User: The target is an HPt domain-containing protein from Desulfovibrionaceae.

Target sequence: MLRDISRRYFADEFELNEPDVEELIQEALTTLAKGIEKLEQCFDQGHEAAELKEIAHALKGNLLNMGLPDQAQKALDVEDELEQDRELARSHFLALKRELENF

Starting nanobody, numbered sequentially: QVQLQESGGGLVQAGGSLRLSCAASGISISDFNVAWYRQTPGKQRERIAIIRKDGGIDYVDSVKGRFTISRDDAKNTMYLQMNSLIPEDTAVYYCNLLSSDGYSFLLFWGRGTQVTVSS

A model of the two together, with the target as the first chain:
């Protein structure tokens, strides 16, 4: 489960106790949700690829900082696809969003 | 390049005082919650004090009334005043910045400074 992977990452990487790990996870999840919501809003409103790429890039960074490199790679794939195939990028973004909702 | 540099650690007798400083470069602390953690060998890091960007301050019970966290955003520096020190306060002290505003989750640590309290 993604939460267990991220919890182990914070605990192991920084040697943090469980209450502090849980607090950091909650802060990271709040930030991640804002980025997902903004990217979805920008897709829906037809914003430029450059703006969408900046948000996808931030999602990749947040997922790496949470110890979720597989999900960060999927955000990178979205970022790379935006110039070439916007509808494919949107489809992959929505799949990543669904995966992260099971966090 | 973001760097956090702690200073003010050292050896002090029980009952004494120390003031730790943490200077940030490459980033403005005004956008961050600032915190002090400590860690003894073989144990996990413990957050002992936090001052949030909105001004909210919390301490763990073991340091309440003895330690005071503060920040000076104009100097890009945070502080920990430690009074009435006891041997159990012996640890490596780390400063920490955390931001979760906007779309970026940012977490920075200093390299730590040793505080040793002799009985």
């Amino acid at each position: 489960m993604l939460r267990d992977i991220s919890r182990r990452y914070f605990a192991d990487e920084f040697e943090l106790n469980e209450p502090d790990v849980e607090e950091l996870i909650q802060e990271a999840l709040t930030t991640l949700a804002k980025g997902i919501e903004k990217l979805e809003q920008c897709f829906d409103q037809g914003h430029e690829a450059a703006e969408l790429k900046e948000i996808a890039h931030a999602l990749k960074g947040n997922l790496l900082n949470m110890g979720l490199p597989d999900q960060a790679q999927k955000a990178l794939d979205v970022e790379d696809e935006l110039e070439q195939d916007r509808e494919l990028a949107r489809s992959h973004f929505l799949a990543l969003k669904r995966e992260l909702e099971n966090f | 390049q973001v760097q956090l540099q702690e200073s003010g650690g050292g050896l002090v007798q029980a009952g004494g005082s120390l003031r730790l400083s943490c200077a940030a470069s490459g980033i403005s602390i005004s956008d961050f919650n600032v915190a002090w953690y400590r860690q003894t060998p073989g144990k996990q890091r413990e957050r002992i004090a936090i001052i949030r960007k909105d001004g909210g301050i919390d301490y763990v019970d073991s340091v309440k009334g003895r330690f005071t966290i503060s920040r000076d955003d104009a100097k890009n520096t945070m502080y920990l005043q430690m009074n009435s020190l006891i041997p159990e306060d012996t640890a490596v002290y780390y400063c920490n910045l955390l931001s979760s505003d906007g779309y970026s989750f940012l977490l920075f640590w200093g390299r730590g400074t040793q505080v040793t309290v002799s009985s």

All structures and binding effects discussed here are predicted, not measured.

What does Ser100→Arg/Phe105→Gln do to the nanobody?

Expert: It is predicted to destabilize the complex severely, leaving no reliable binding pose. In the parent, these CDR3 residues are well engaged: Ser100 hydrogen-bonds to target Glu27 and Thr31, and Phe105 nestles among target Phe10, Glu27, Ala28, Thr31, Asn62 and Asn65. Polar glutamine probably replaces that ring poorly, though arginine may share the blame.

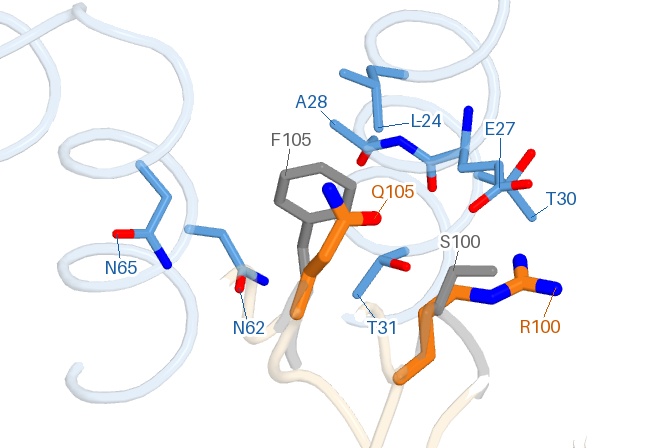
Phe105→Gln/Ser100→Arg near target Glu27, Thr31 and Asn62, with old side chains gray, new ones orange and target residues blue. Dashes in these pictures mark polar contacts in a single prediction; only those that persist from model to model count as bonds in the text.

User: What about Tyr103→Leu/Ser104→Arg?

Expert: This mutant is predicted to stabilize the complex and becomes the parent. Leu103 keeps tyrosine's contacts with target Lys34 and Lys38 and its backbone hydrogen bond to Asn62, while trading Gly35 for hydrophobic Ile55. Arg104 rests against target Ala58, which serine only grazed. Either change could improve the fit against these helices.

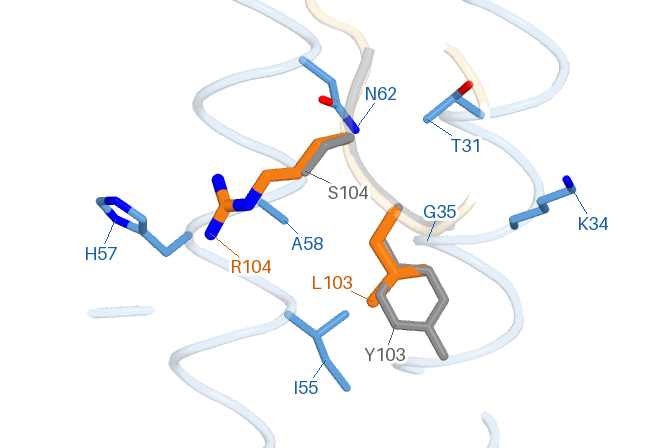
Tyr103→Leu/Ser104→Arg beside target Lys34, Ile55 and Ala58.

User: And Ser30→Gly/Ser99→Asn?

Expert: Predicted stability is essentially unchanged, so the parent stays. Neither position, in CDR1 and CDR3 respectively, contacts the target consistently before or after. Gains and losses elsewhere seem to balance.

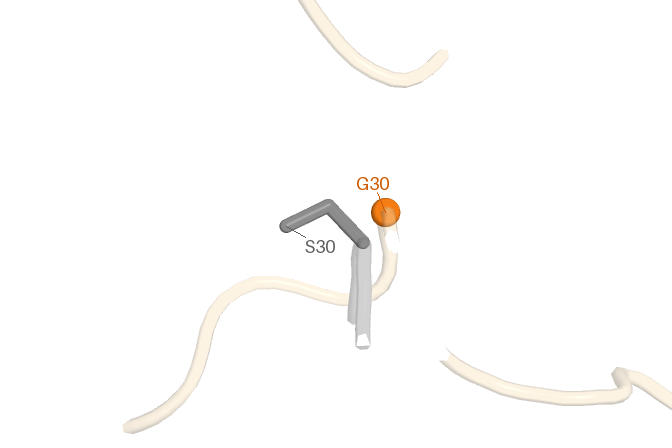
Ser30→Gly, with no target residue close enough to show.

User: How does Ser30→Gly/Phe32→Lys/Leu98→Val fare?

Expert: It stabilizes the predicted complex, and all three mutations carry forward. CDR1 positions 30 and 32 make no lasting target contact, and the shorter Val98 in CDR3 largely withdraws from target Leu24. Elsewhere, binder Asn33, Tyr37 and Gln44 gain contacts with target Glu27, Asp20 and Leu16, respectively, while CDR3 loses some packing. The benefit may come from a resettling of the interface.

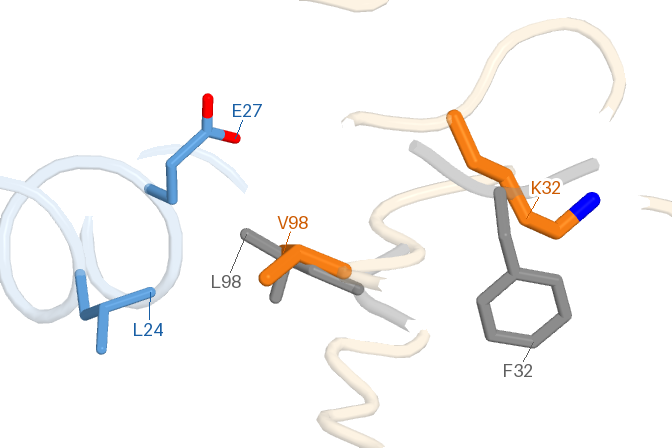
Leu98→Val/Phe32→Lys with target Leu24 and Glu27.

User: What happens with Lys53→Arg/Leu106→Phe/Leu107→Ile?

Expert: The complex is predicted to be about as stable as before, and the parent is kept. In CDR2, Arg53 forms a salt bridge with target Glu27, which lysine hardly reached. Position 106 still only skims target Asn65. Ile107 retains target Phe10 and exchanges Phe14 for Leu24, suggesting that this hydrophobic patch accepts another aliphatic shape.

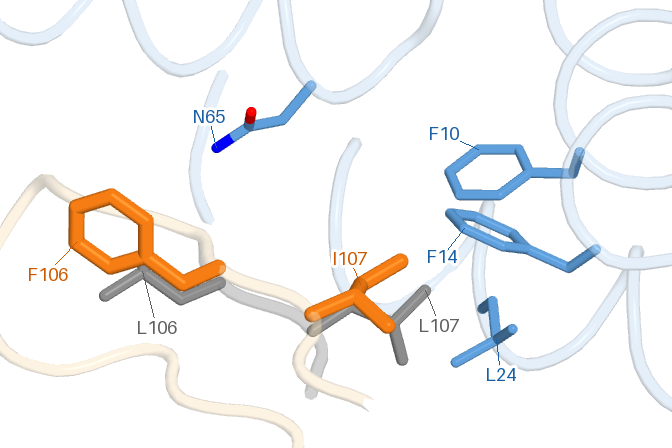
Leu107→Ile/Leu106→Phe near target Phe10, Phe14, Leu24 and Asn65.

User: And Gly102→Glu/Leu103→Tyr/Arg104→Ser?

Expert: These mutations are predicted to destabilize the complex. Position 102 stays peripheral. Tyr103 covers target Gly35, Lys38, Ile55 and Ala58 but gives up Lys34, Ser104 loosens the contact with Ala58, and binder Phe105 shifts from target Phe10 toward Asn65. Undoing the earlier changes at 103 and 104 together plausibly explains the loss.

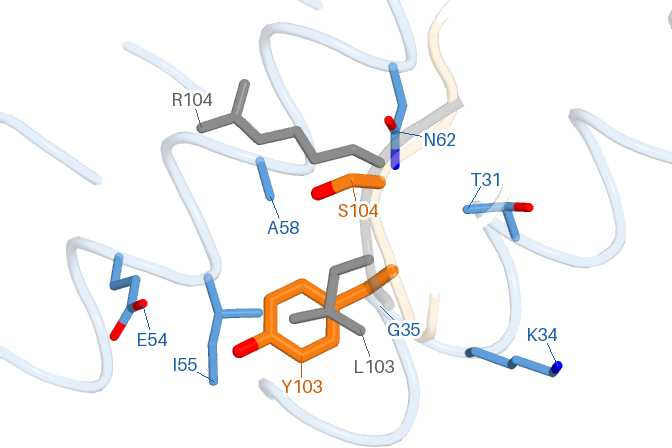
Leu103→Tyr/Arg104→Ser beside target Lys34, Ile55 and Ala58.

User: What does Arg104→His/Phe105→Ser do?

Expert: A large destabilization is predicted, with no dependable pose. The parent's Arg104 leans on target Ala58, while Phe105 fills the space among target Phe10, Glu27, Ala28 and Thr31. Serine is far too small to fill it, making that the likelier cause.

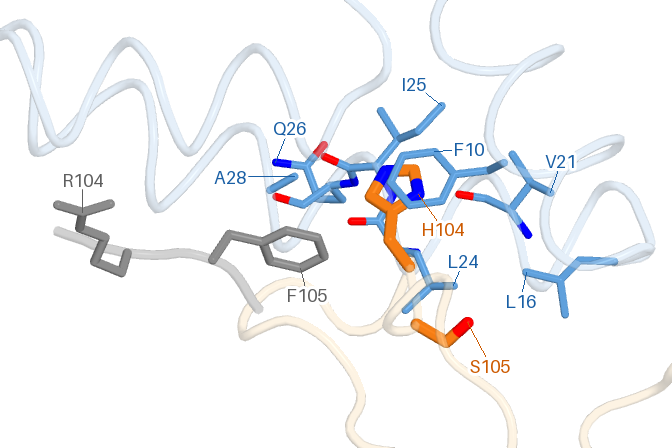
Phe105→Ser/Arg104→His overlaid on the parent's pose, with target Phe10, Leu24 and Ala28.

User: How about Lys53→Ser/Gly102→Pro/Leu106→Ile?

Expert: The modelled complex is strongly destabilized. Ser53 loses lysine's faint contact with target Glu27, and positions 102 and 106 remain marginal. However, binder Leu103 comes away from target Lys34 and Ile55, and framework Arg45 from target Leu16. Rigid proline or β-branched isoleucine may distort CDR3.

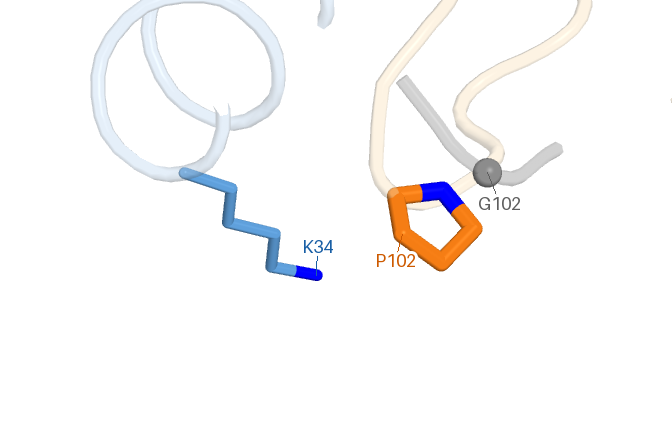
Gly102→Pro next to target Lys34.

User: And Ser100→Phe/Leu107→Lys?

Expert: This pair is expected to destabilize the complex substantially. Phe100 lies against target Glu27 but cannot make serine's side-chain hydrogen bond, and binder Asn33 loses its bond to that glutamate too. Lys107 still touches target Phe10 and Phe14, but brings a charge to a nonpolar patch. Both changes look costly.

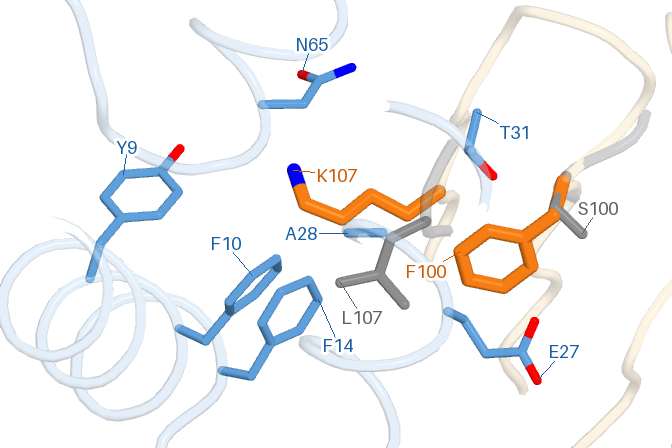
Leu107→Lys/Ser100→Phe with target Phe10, Phe14 and Glu27.

User: What of Ser100→Arg/Phe105→Met/Leu107→Phe?

Expert: The prediction is a much less stable complex. Arg100 abandons the hydrogen bond to target Glu27 and sits on Thr31, near the like charge of target Lys34. Met105 preserves the backbone hydrogen bonds to target Asn62 and Asn65 but misses Phe10. Phe107 trades target Phe14 for Leu24 and Asn65. Repulsion and poorer packing could both contribute.

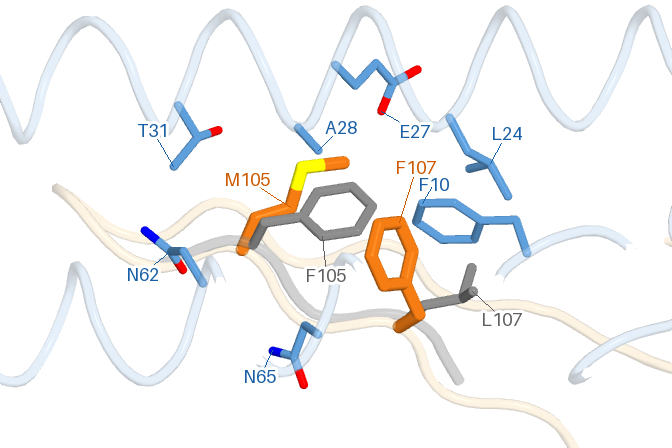
Phe105→Met/Leu107→Phe among target Phe10, Leu24, Ala28 and Asn65.

User: And Arg104→Asp/Phe105→Thr?

Expert: They are predicted to destabilize the complex greatly, and no trustworthy pose emerges. Aspartate reverses the charge beside target Ala58, and threonine removes the ring that reached target Phe10 and Ala28. The lost ring is the recurring suspect, although it never changes alone.

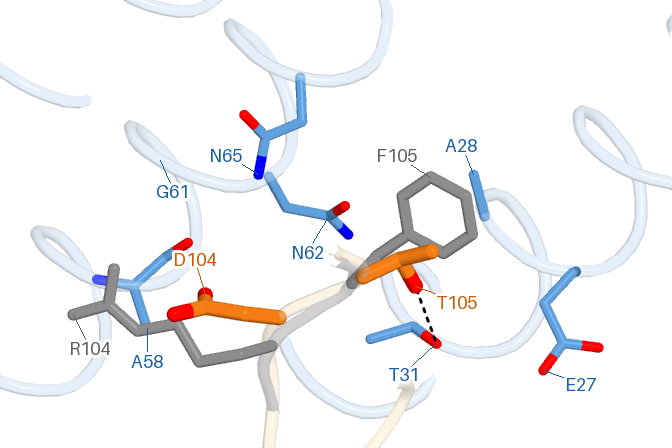
Phe105→Thr/Arg104→Asp near target Ala28, Thr31, Ala58 and Asn62.

User: How does Asn33→Lys/Leu103→Tyr compare?

Expert: It leaves predicted stability about level, so the parent stands. Lys33 replaces a hydrogen bond to target Glu27 with salt bridges to Glu23 and Glu27. Meanwhile, binder Ser100 loses its bond to Glu27, and framework Tyr37 and Arg47 release target Asp20, perhaps cancelling the gain. Tyr103 trades target Ile55 for Gly35 and Lys38 and seems tolerable here.

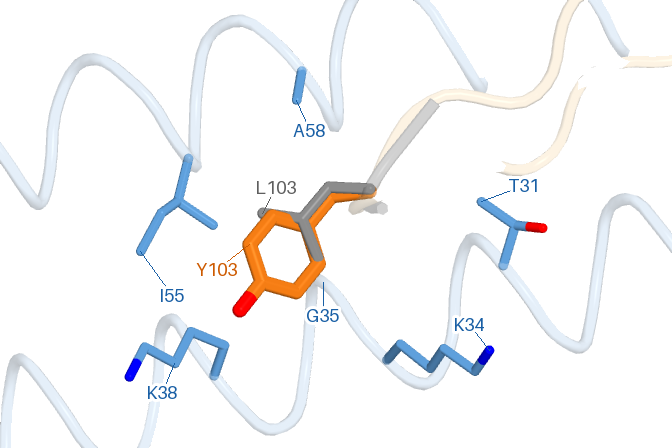
Leu103→Tyr beside target Lys34, Gly35, Lys38 and Ile55.

User: What about Leu103→Asp/Leu106→Ile?

Expert: Marked destabilization is predicted. Asp103 gains a salt bridge to target Lys38 but loses leucine's packing against Lys34 and Ile55, so nonpolar contact may matter more here than charge pairing. Ile106 drifts off target Asn65. It also appeared in an earlier, strongly destabilized mutant and could be partly responsible.

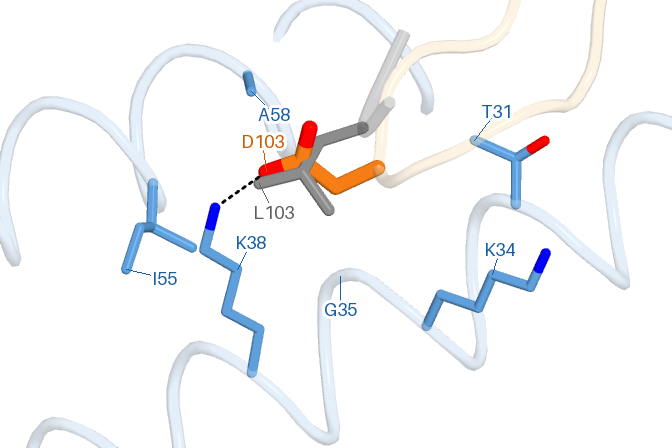
Leu103→Asp with target Lys34, Lys38 and Ile55.

User: And Gly30→Ser/Lys53→Arg/Arg104→Ser?

Expert: The prediction shows no appreciable change in stability, and the parent is retained. Position 30 stays clear of the target, Arg53 again pairs with target Glu27, and Ser104 gives up target Ala58. Arg104 thus appears dispensable, at least in this combination.

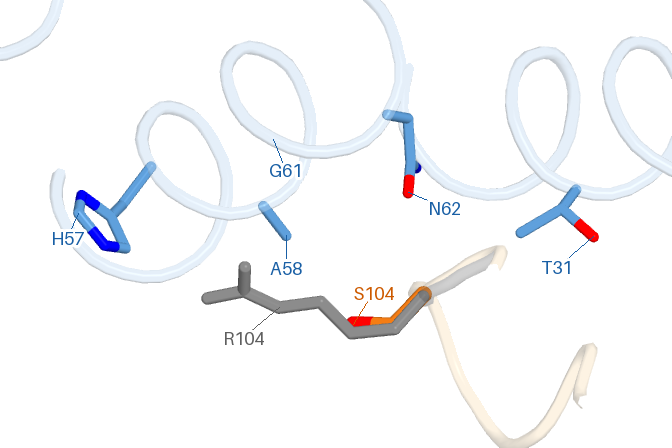
Arg104→Ser near target Thr31, Ala58 and Asn62.

User: What does Gly102→Lys/Leu107→Asp do?

Expert: It is predicted to destabilize the complex sharply, with no credible pose. Gly102 only brushed target Thr31 and Lys34, whereas Leu107 sat against target Phe10 and Phe14. Burying a carboxylate there is probably expensive, and Lys102 might also repel target Lys34.

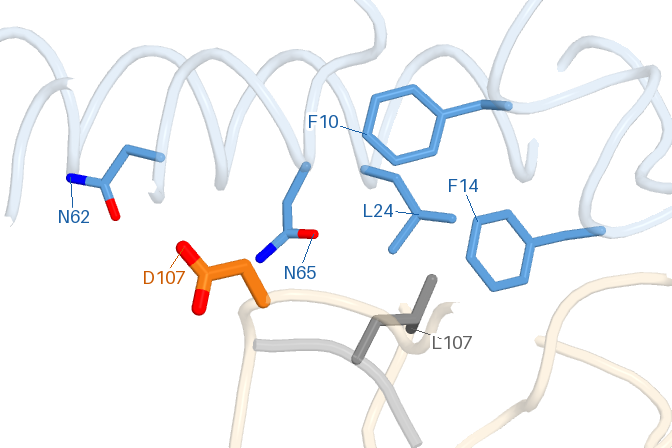
Leu107→Asp beside target Phe10, Phe14 and Leu24.

User: How about Asp101→Glu/Gly102→Glu?

Expert: Together they are predicted to stabilize the complex, giving a new parent. Neither glutamate holds a steady target contact, but neighboring Leu103 gains packing against target Gly35 and Lys38. A change in loop shape or longer-range attraction to the target's lysines might help, though the contacts do not settle this. Glu102 also featured in a destabilized mutant, so context seems to matter.

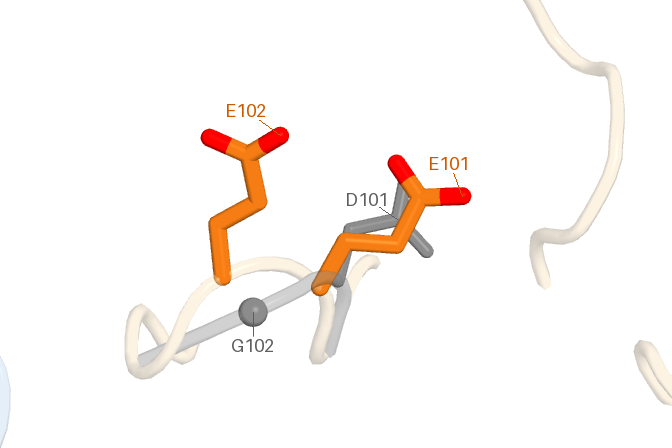
Gly102→Glu/Asp101→Glu, with no target residue near enough to draw.

User: And Asn33→Ile/Leu107→Phe?

Expert: This mutant destabilizes the modelled complex. Ile33 cannot keep asparagine's hydrogen bond to target Glu27, and binder Tyr37 loses target Asp20. Phe107 retains target Phe10 and Phe14 and adds Asn65, so the missing polar contact is the more visible cost, though the bulkier ring may contribute.

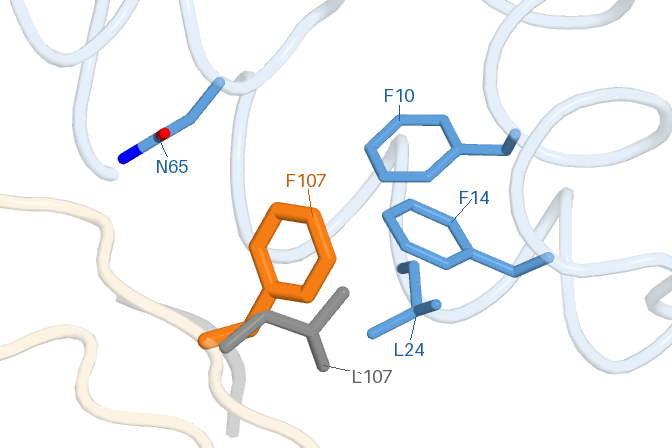
Leu107→Phe against target Phe10, Phe14 and Asn65.

User: What happens with Arg52→Tyr/Val98→Arg?

Expert: The complex is predicted to be far less stable. Tyr52 forfeits CDR2's salt bridge to target Glu23. Arg98 reaches much farther than valine, pairing with target Glu23 and Glu27 and touching Leu24, yet binder Tyr37 and Arg47 lose target Asp20, and Leu103 loses target Lys34. The new salt bridges apparently do not repay that disruption.

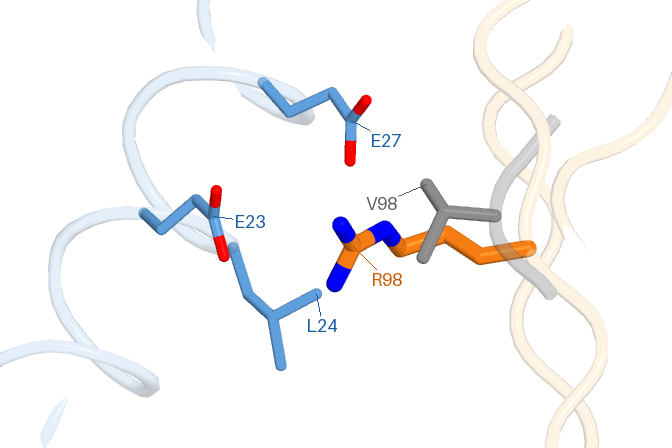
Val98→Arg near target Glu23, Leu24 and Glu27.

User: Which design is best overall?

Expert: The current parent, which carries Ser30→Gly/Phe32→Lys/Leu98→Val/Asp101→Glu/Gly102→Glu/Tyr103→Leu/Ser104→Arg. It is predicted to form a much more stable complex than the starting nanobody, with a confidently modelled interface.

Its sequence is: QVQLQESGGGLVQAGGSLRLSCAASGISIGDKNVAWYRQTPGKQRERIAIIRKDGGIDYVDSVKGRFTISRDDAKNTMYLQMNSLIPEDTAVYYCNLVSSEELRFLLFWGRGTQVTVSS

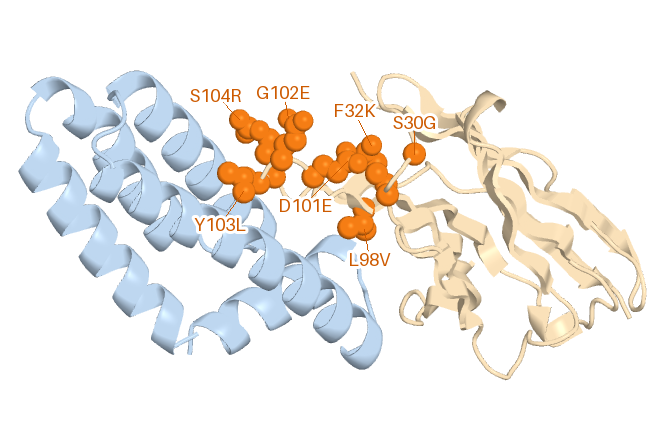
The whole final complex, with the target pale blue, the binder pale orange and side chains that differ from the start as orange spheres.

User: What does this target want from a binder?

Expert: The predictions favor a hydrophobic CDR3 core bordered by polar contacts, although mutations always came in groups, so individual roles are inferred. Binder Phe105 appears central, with its ring among target Phe10, Ala28 and Thr31 and its backbone bonded to Asn62 and Asn65. Position 107 suits leucine or isoleucine on the patch around target Phe10. Position 103 needs a sizeable nonpolar surface near target Lys34, Lys38 and Ile55, with leucine favored and tyrosine sometimes tolerated.

The target's acidic helix face favors polar or basic partners: binder Asn33, Lys53 and a small Ser100 at Glu27, and Arg47 and Arg52 at Glu23. Framework Tyr37, Gln39, Gln44, Arg45 and Trp109, never varied here, hold the target's Glu15–Asn17 loop. At the margins, the favored design has valine at 98, glutamates at 101 and 102, and arginine at 104.

The predictions argue against replacing Phe105 or Arg52, bulk at 100, charge at 107, aspartate at 103, and possibly proline at 102 or isoleucine at 106. They also give no advantage to new salt bridges that come at the expense of existing packing and hydrogen bonds.